Engineer: The target is the DNA alkylation repair protein from Gilliamella, possibly one domain of it.
Target sequence: MREKIRKELEIIAEENYRIFAAKLIPNIDNFLGVRLPKLRKIAKKIVQLDYEYYLAMDNHLYFEEVMLQGMIIGEIKLPWTERSRYVKQFISKIDNWSVC
Starting nanobody, the first reference, numbered sequentially: QVQLVESGGGSVQAGGSLRLSCAASGKIDSKYSMGWFRQAPGKEREGVAALSTYDGSTYYADSVKGRFTVSLDNAKNTVYLQMNSLKPEDTALYYCAADLIVLFFSLKADDYDYWGQGTQVTVSA

Here is the predicted structure of the unmutated complex.
């Protein structure tokens, strides 16, 4: 799953958008340049397929992969108790990314 | 936004052929997936064929394999469905649909974001 999603991101990335958006986001690393509507579409597909499997994996190669995790958590319709587990996992991944 | 317009529907006798066209208007990035769907009266809408505009990959429903061919003309932003050896059970309203991503395409209608109005295909016994 992760490898196919990573390839999708690489295919639909736009160099002109990458250059533009990178100027607006301080300290951004490994930004591909995928526009938000396309990222939301991928996030919705992951929610339909297997969001638990995707969120359990290490998806830190591209900035968009971190964004997808946040979008997925926002898209899933779960009670707060279950959603909070994913939020805690996500915050832990972001903290590790920031330290690196 | 993309707008999809189907054409080429009509009436034909069993064993005949038709070619459907789906013209895309508005701004389409060069990388999207296209699907053909059909709905017969009293039945659920079913996926017929899909095509990735990235690498030309195609996928067909078992009921149409070997008879139908999906193809793309990038210059015209037009997707075709060539339907050969038509049967009465192919009678349906045919829809063109588009998905914004290219590697996760399917024959599931819920996966598609943009839809045409449909074109009628009628196959007489």
């Amino acid at each position: 799953m992760r490898e196919k999603i990573r390839k999708e991101l690489e295919i639909i990335a736009e160099e002109n958008y990458r250059i533009f958006a990178a100027k607006l986001i301080p300290n951004i690393d490994n930004f591909l340049g995928v526009r938000l509507p396309k990222l939301r579409k991928i996030a919705k597909k992951i929610v339909q397929l297997d969001y638990e499997y995707y969120l359990a994996m290490d998806n830190h190669l591209y900035f968009e992969e971190v964004m997808l995790q946040g979008m997925i958590i926002g898209e899933i319709k779960l009670p707060w108790t279950e959603r909070s587990r994913y939020v805690k996992q996500f915050i832990s991944k972001i903290d590790n990314w920031s330290v690196c | 936004q993309v707008q999809l317009v189907e054409s080429g529907g009509g009436s034909v006798q069993a064993g005949g052929s038709l070619r459907l066209s789906c013209a895309a208007s508005g701004k389409i990035d060069s990388k999207y997936s296209m699907g053909w769907f059909r709905q017969a009266p009293g039945k659920e809408r079913e996926g017929v064929a899909a095509l990735s505009t990235y690498d030309g990959s195609t996928y067909y429903a078992d009921s149409v394999k070997g008879r139908f061919t999906v193809s793309l003309d990038n210059a015209k932003n037009t997707v075709y469905l060539q339907m050969n050896s038509l049967k009465p059970e192919d009678t349906a309203l045919y829809y063109c649909a588009a998905d914004l991503i290219v590697l996760f395409f399917s024959l599931k209608a819920d996966d598609y974001d943009y839809w045409g109005q449909g074109t009628q295909v009628t196959v007489s016994a």

Analyst: Both the structures and the binding outcomes here are computed predictions; nothing has been measured.

Engineer: I only have budget for variants that improve binding. Does S106T qualify?

Analyst: It qualifies; predicted binding goes up, and S106T joins the reference. Position 106 is in CDR3. The binder's S106 has no steady target contact, and T106 only grazes the target's K45. Nearby, F104 gains a backbone hydrogen bond to E8, while L103 loses its backbone hydrogen bond to K4 and its packing on K4 and E8. These mixed changes don't clearly explain the gain.

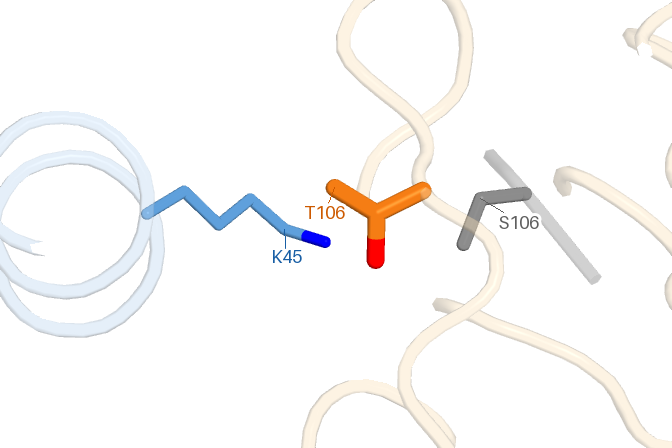
Close-up of S106T, with the old side chain gray, the new one orange and the target's K45 blue. These views use one predicted model apiece and draw its polar contacts as dashes; the text follows the consensus of the predictions, so the two can differ.

Engineer: What is the expected binding outcome of D111P, also in CDR3?

Analyst: Probably diminished binding, so the reference stays. The binder's D111 forms a salt bridge with the target's K45. P111 keeps the backbone hydrogen bond to K41 and the packing on K45, but has no charge to offer. I101 also loses its packing on K45. Losing an acid beside a lysine is a likely reason.

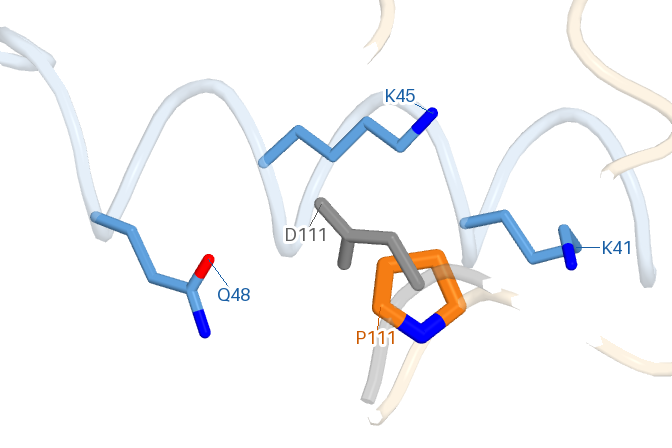
Close-up of D111P with the target's K41, K45 and Q48.

Engineer: Does M34V, in CDR1, favour binding or disfavour it?

Analyst: It disfavours it, by prediction, and is not carried forward. Neither M34 nor V34 has a steady target contact, so the interface doesn't explain the drop. An indirect effect within the nanobody is possible, but the contacts can't show it.

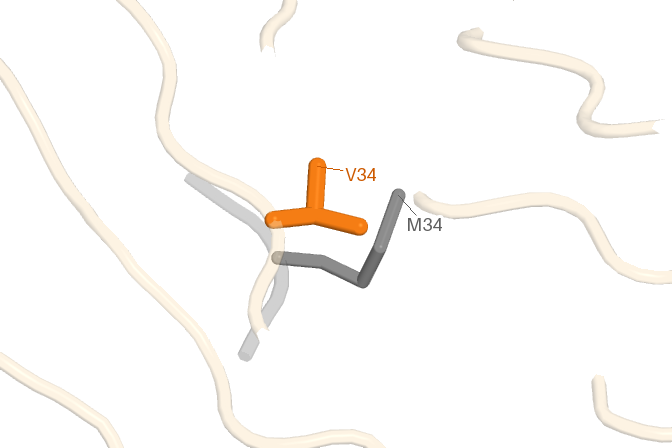
Close-up of M34V, where no target residue is close enough to be drawn.

Engineer: May I ask whether the candidate Y54M + L103K + D111Y + D113Y binds the target less or more avidly than the reference?

Analyst: Far less avidly, by prediction; the reference stands. In the reference, Y54 in CDR2 packs on K7 and I11. In CDR3, L103 packs on the same two residues, D111 pairs with K45 and D113 with K41. The variant has no dependable predicted placement, so its new contacts can't be read. Swapping two acids for tyrosines and adding a lysine near a lysine-rich surface probably hurts, but the four effects can't be separated.

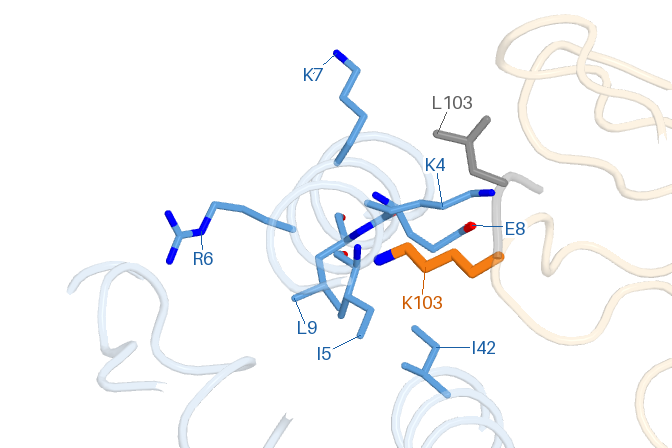
Close-up of L103K, laid onto the earlier design's pose, with target residues including K4, K7 and E8.

Engineer: Rate I101Y as positive, negative, or null for affinity.

Analyst: Strongly negative, most likely, so it is dropped. The binder's I101, in CDR3, packs on E8, K41, I42 and K45 of the target. With Y101 the predicted placement is too uncertain to read contacts from. The larger aromatic side chain may simply not suit the space isoleucine fills.

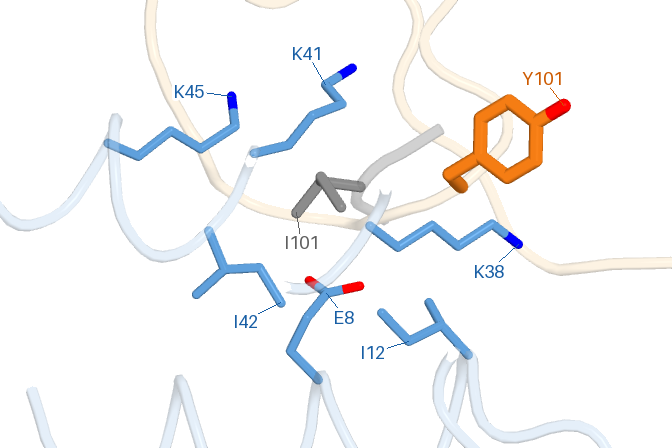
Close-up of I101Y, laid onto the earlier design's pose, with target residues including E8, K41, I42 and K45.

Engineer: I only have budget for variants that improve binding. Does I101F qualify?

Analyst: It doesn't; predicted binding drops sharply and the reference is unchanged. The same isoleucine contacts are at stake, and again no reliable placement emerges. Phenylalanine lacks tyrosine's hydroxyl, so added polarity alone can't account for both results. Ring size remains a plausible cause.

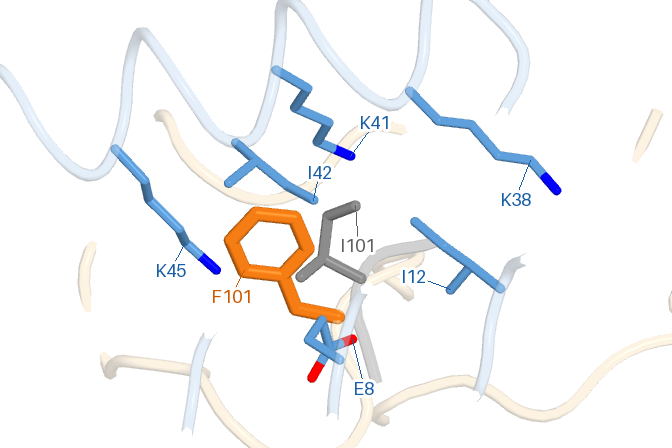
Close-up of I101F with target residues including E8, K41, I42 and K45.

Engineer: What is the expected binding outcome of L103E?

Analyst: Probably much diminished binding; the reference holds. The binder's L103 packs on K7 and I11, and its backbone hydrogen-bonds to E8. E103 keeps that backbone bond and gains a salt bridge with K7, but loses I11. The new charge pair apparently doesn't repay the lost greasy contact.

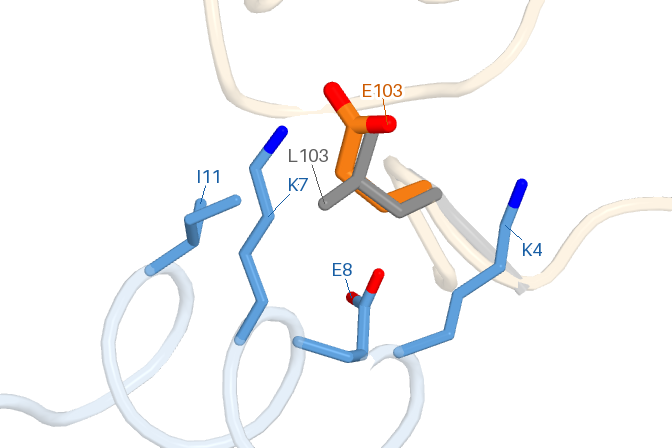
Close-up of L103E with the target's K4, K7, E8 and I11.

Engineer: Does L103F favour binding or disfavour it?

Analyst: It strongly disfavours it, by prediction, and is set aside. F103 keeps K7 and the backbone hydrogen bond to E8, and adds packing on K4, yet it too loses I11. Being hydrophobic is therefore not enough here; the bulkier ring probably fits less well than leucine.

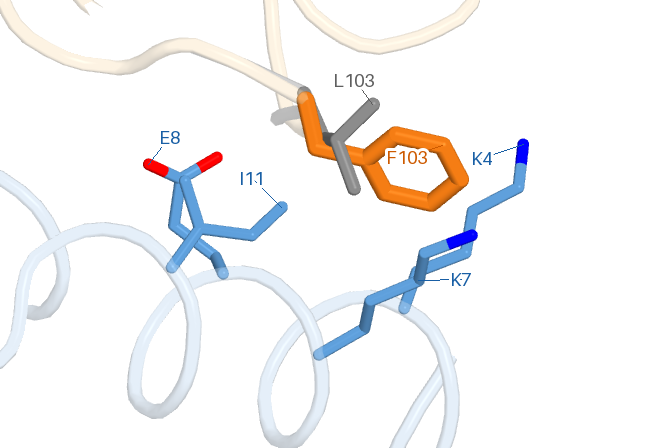
Close-up of L103F with the target's K4, K7, E8 and I11.

Engineer: May I ask whether the F105P variant binds the target less or more avidly than the reference?

Analyst: More avidly, by prediction, so F105P is carried forward alongside S106T. The binder's F105, in CDR3, only grazes K45, and P105 has no steady contact, so little is lost directly. Next door, L103 regains its backbone hydrogen bond to K4 and its packing on K4 and E8, while F104 gives up its backbone hydrogen bond to E8. The fuller L103 contacts may contribute to the gain.

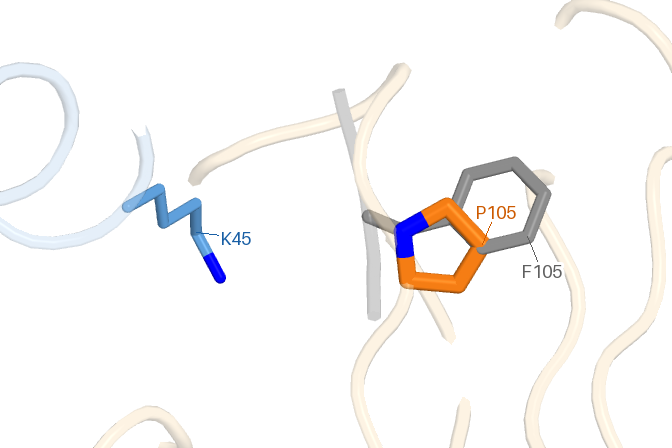
Close-up of F105P with the target's K45.

Engineer: Rate D55S + L100Q + I101L + F104L as positive, negative, or null for affinity.

Analyst: Strongly negative, most likely; the reference stays. D55, in CDR2, loses a marginal contact with K4. In CDR3, Q100 still packs on K38, and L101 keeps all of isoleucine's contacts. L104 keeps K4 and K45 but loses I5, E8 and L49. L103 also loses its K4 contacts, and D111 its salt bridge with K45. Leucine's smaller, non-aromatic side chain may underfill the site at 104, but the drop belongs to the group.

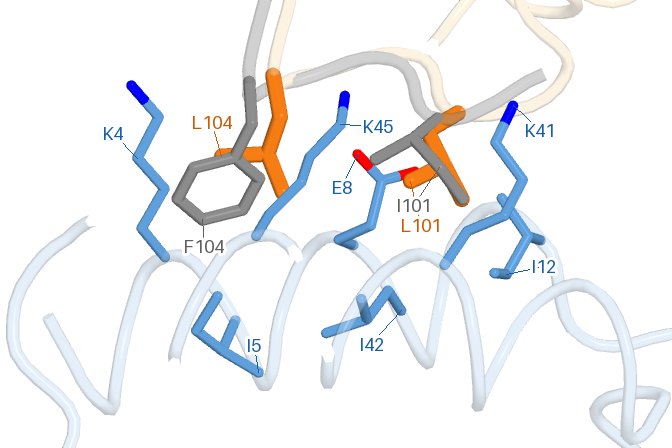
Close-up of I101L and F104L with target residues including K4, I5, E8, I42 and K45.

Engineer: I only have budget for variants that improve binding. Does L103Y qualify?

Analyst: It doesn't; predicted binding falls steeply, and the reference is kept. In this reference L103 packs on K4, K7, E8 and I11, with backbone hydrogen bonds to K4 and E8. Y103 gets no trustworthy placement. As with phenylalanine, the bulk of the ring is a likely problem.

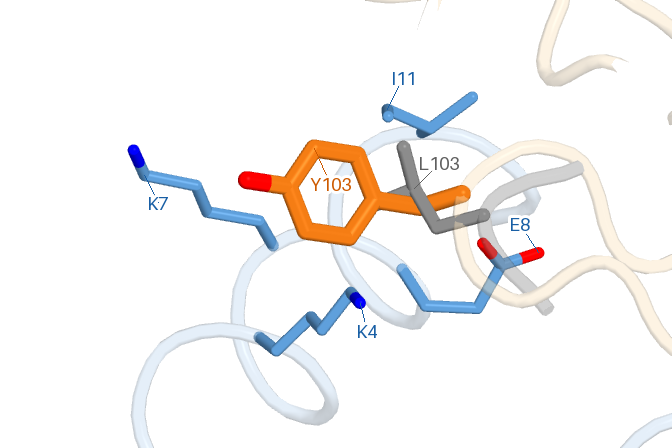
Close-up of L103Y with the target's K4, K7, E8 and I11.

Engineer: What is the expected binding outcome of F104Y?

Analyst: Probably diminished binding, though not as severely; it isn't adopted. The binder's F104 packs on K4, I5, E8, K45 and L49, with a backbone hydrogen bond to K45. Y104 keeps most of that packing but loses E8 and the backbone bond. The added hydroxyl may sit poorly in a partly greasy site beside I5 and L49.

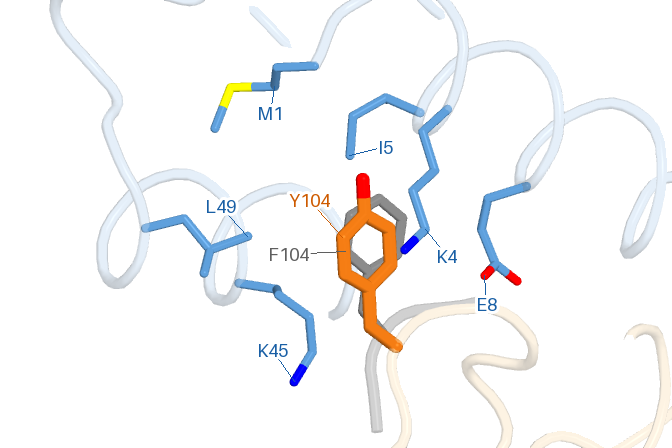
Close-up of F104Y with target residues including K4, I5, E8, K45 and L49.

Engineer: Does D99E + L100D + A109P + D111P, all in CDR3, favour binding or disfavour it?

Analyst: It favours it, by prediction, and all four substitutions enter the reference. E99 keeps the salt bridge with K45 but not the one with K41. D100 still packs on K38 and adds a salt bridge with K41. Position 109 has no steady contact before or after. P111 keeps its backbone hydrogen bond to K41 but loses the salt bridge with K45, and K108 loses a hydrogen bond to Q48. The new acid at 100 may help offset the one lost at 111, but no single substitution can be credited.

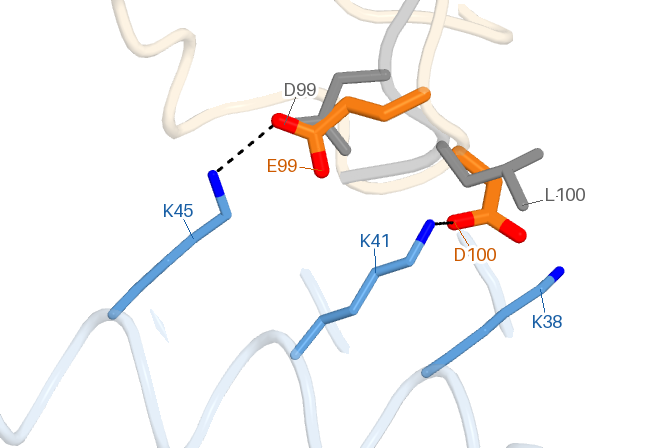
Close-up of L100D and D99E with the target's K38, K41 and K45.

Engineer: May I ask whether Y54D + F104Y + P111H + D113N binds the target less or more avidly than the reference?

Analyst: Far less avidly, by prediction, so the reference remains. Y54 packs on K7 and I11 and hydrogen-bonds to K7; F104 has its broad packing; P111 has its backbone bond to K41; D113 has its salt bridge with K41. The variant's placement is too uncertain to say which of these survive. D113N removes a charge that pairs with lysine, a plausible cost, but the shares can't be divided.

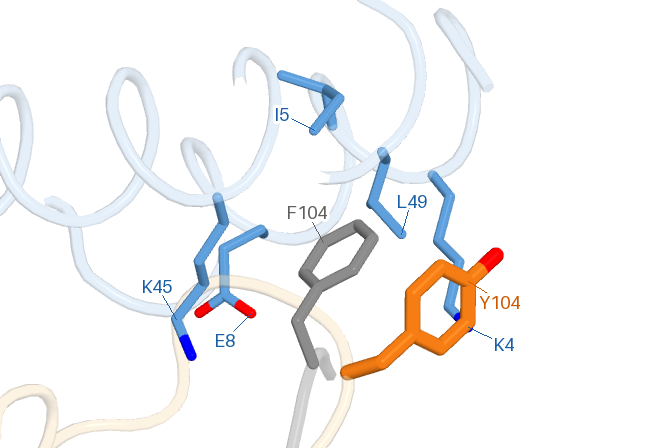
Close-up of F104Y, laid onto the earlier design's pose, with the target's K4, I5, E8, K45 and L49.

Engineer: Rate D100R as positive, negative, or null for affinity.

Analyst: Strongly negative, most likely, and it is rejected. D100 packs on K38 and pairs with K41. R100 loses that salt bridge and puts a positive charge near K38. I101 also loses K38, though P111 gains packing on K45. Repulsion between like charges is the likely reason.

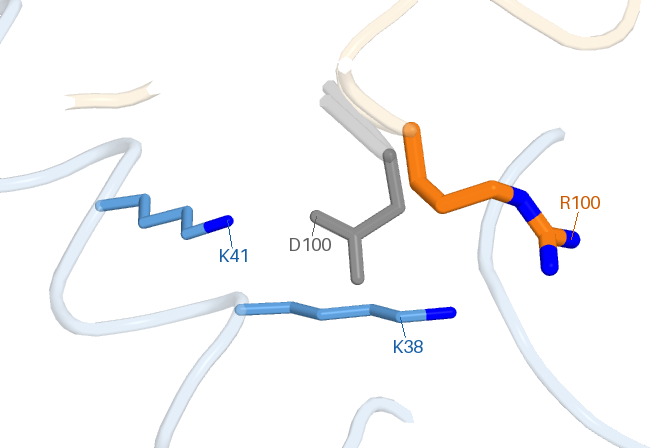
Close-up of D100R with the target's K38 and K41.

Engineer: I only have budget for variants that improve binding. Does I101F qualify in the current reference?

Analyst: It doesn't; predicted binding again falls sharply, and the reference stands. F101 keeps E8, I42 and K45 but loses K38 and K41. D100 loses its salt bridge with K41, P111 its backbone bond to K41, and K108 its packing on Q48. The larger ring probably disturbs its neighbours as well as its own fit.

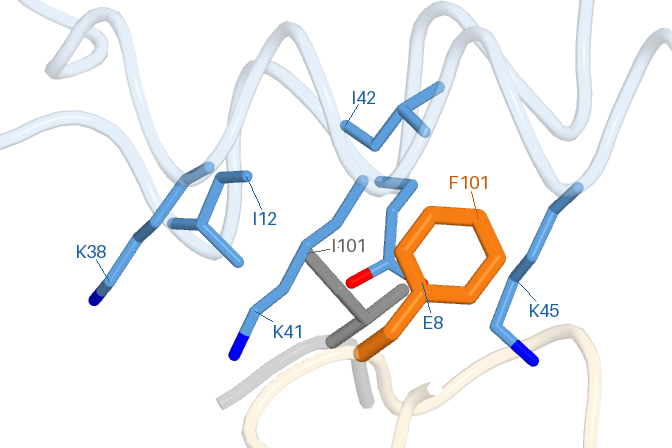
Close-up of I101F with target residues including E8, K38, K41, I42 and K45.

Engineer: Which design is best overall, and what does this target want from a binder?

Analyst: The best is the reference carrying S106T, F105P, D99E, L100D, A109P and D111P. It is predicted to bind far better than the start, though its modelled interface is only moderately certain.
Final sequence: QVQLVESGGGSVQAGGSLRLSCAASGKIDSKYSMGWFRQAPGKEREGVAALSTYDGSTYYADSVKGRFTVSLDNAKNTVYLQMNSLKPEDTALYYCAAEDIVLFPTLKPDPYDYWGQGTQVTVSA

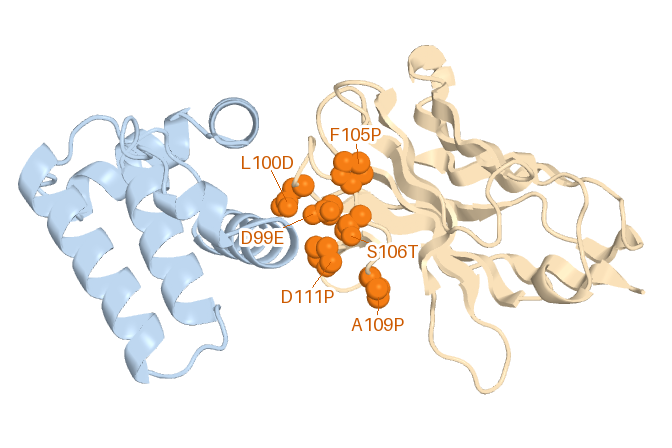
The whole final complex, target pale blue and binder pale orange, with side chains that differ from the start as orange spheres.

Analyst: The target presents helices rich in lysine, with greasy residues between them, and the predictions favor a CDR3 that serves both. At 103, keep leucine: glutamate, phenylalanine and tyrosine each look much worse alone. At 101, keep isoleucine: aromatic rings fail in every test, while leucine keeps the contacts but was tried only within a losing group. At 104, phenylalanine is favored over tyrosine; leucine there remains unisolated.

Around K38, K41 and K45, the predictions favor acids. Aspartate at 100 clearly beats arginine, though its advantage over the original leucine was never isolated. E99 and D113 also pair with these lysines, but neither position was tested alone. Proline at 111 depends on context: it looks worse alone in an earlier reference, yet belongs to a winning group later. Y54 is worth keeping for its contacts with K7 and I11, although its changes came only in groups. Avoid adding positive charge near the lysines, or bulky rings at 101 and 103. Finally, check positions without direct contacts too: M34V looks harmful and F105P helpful, and neither result could be read from that residue's own contacts.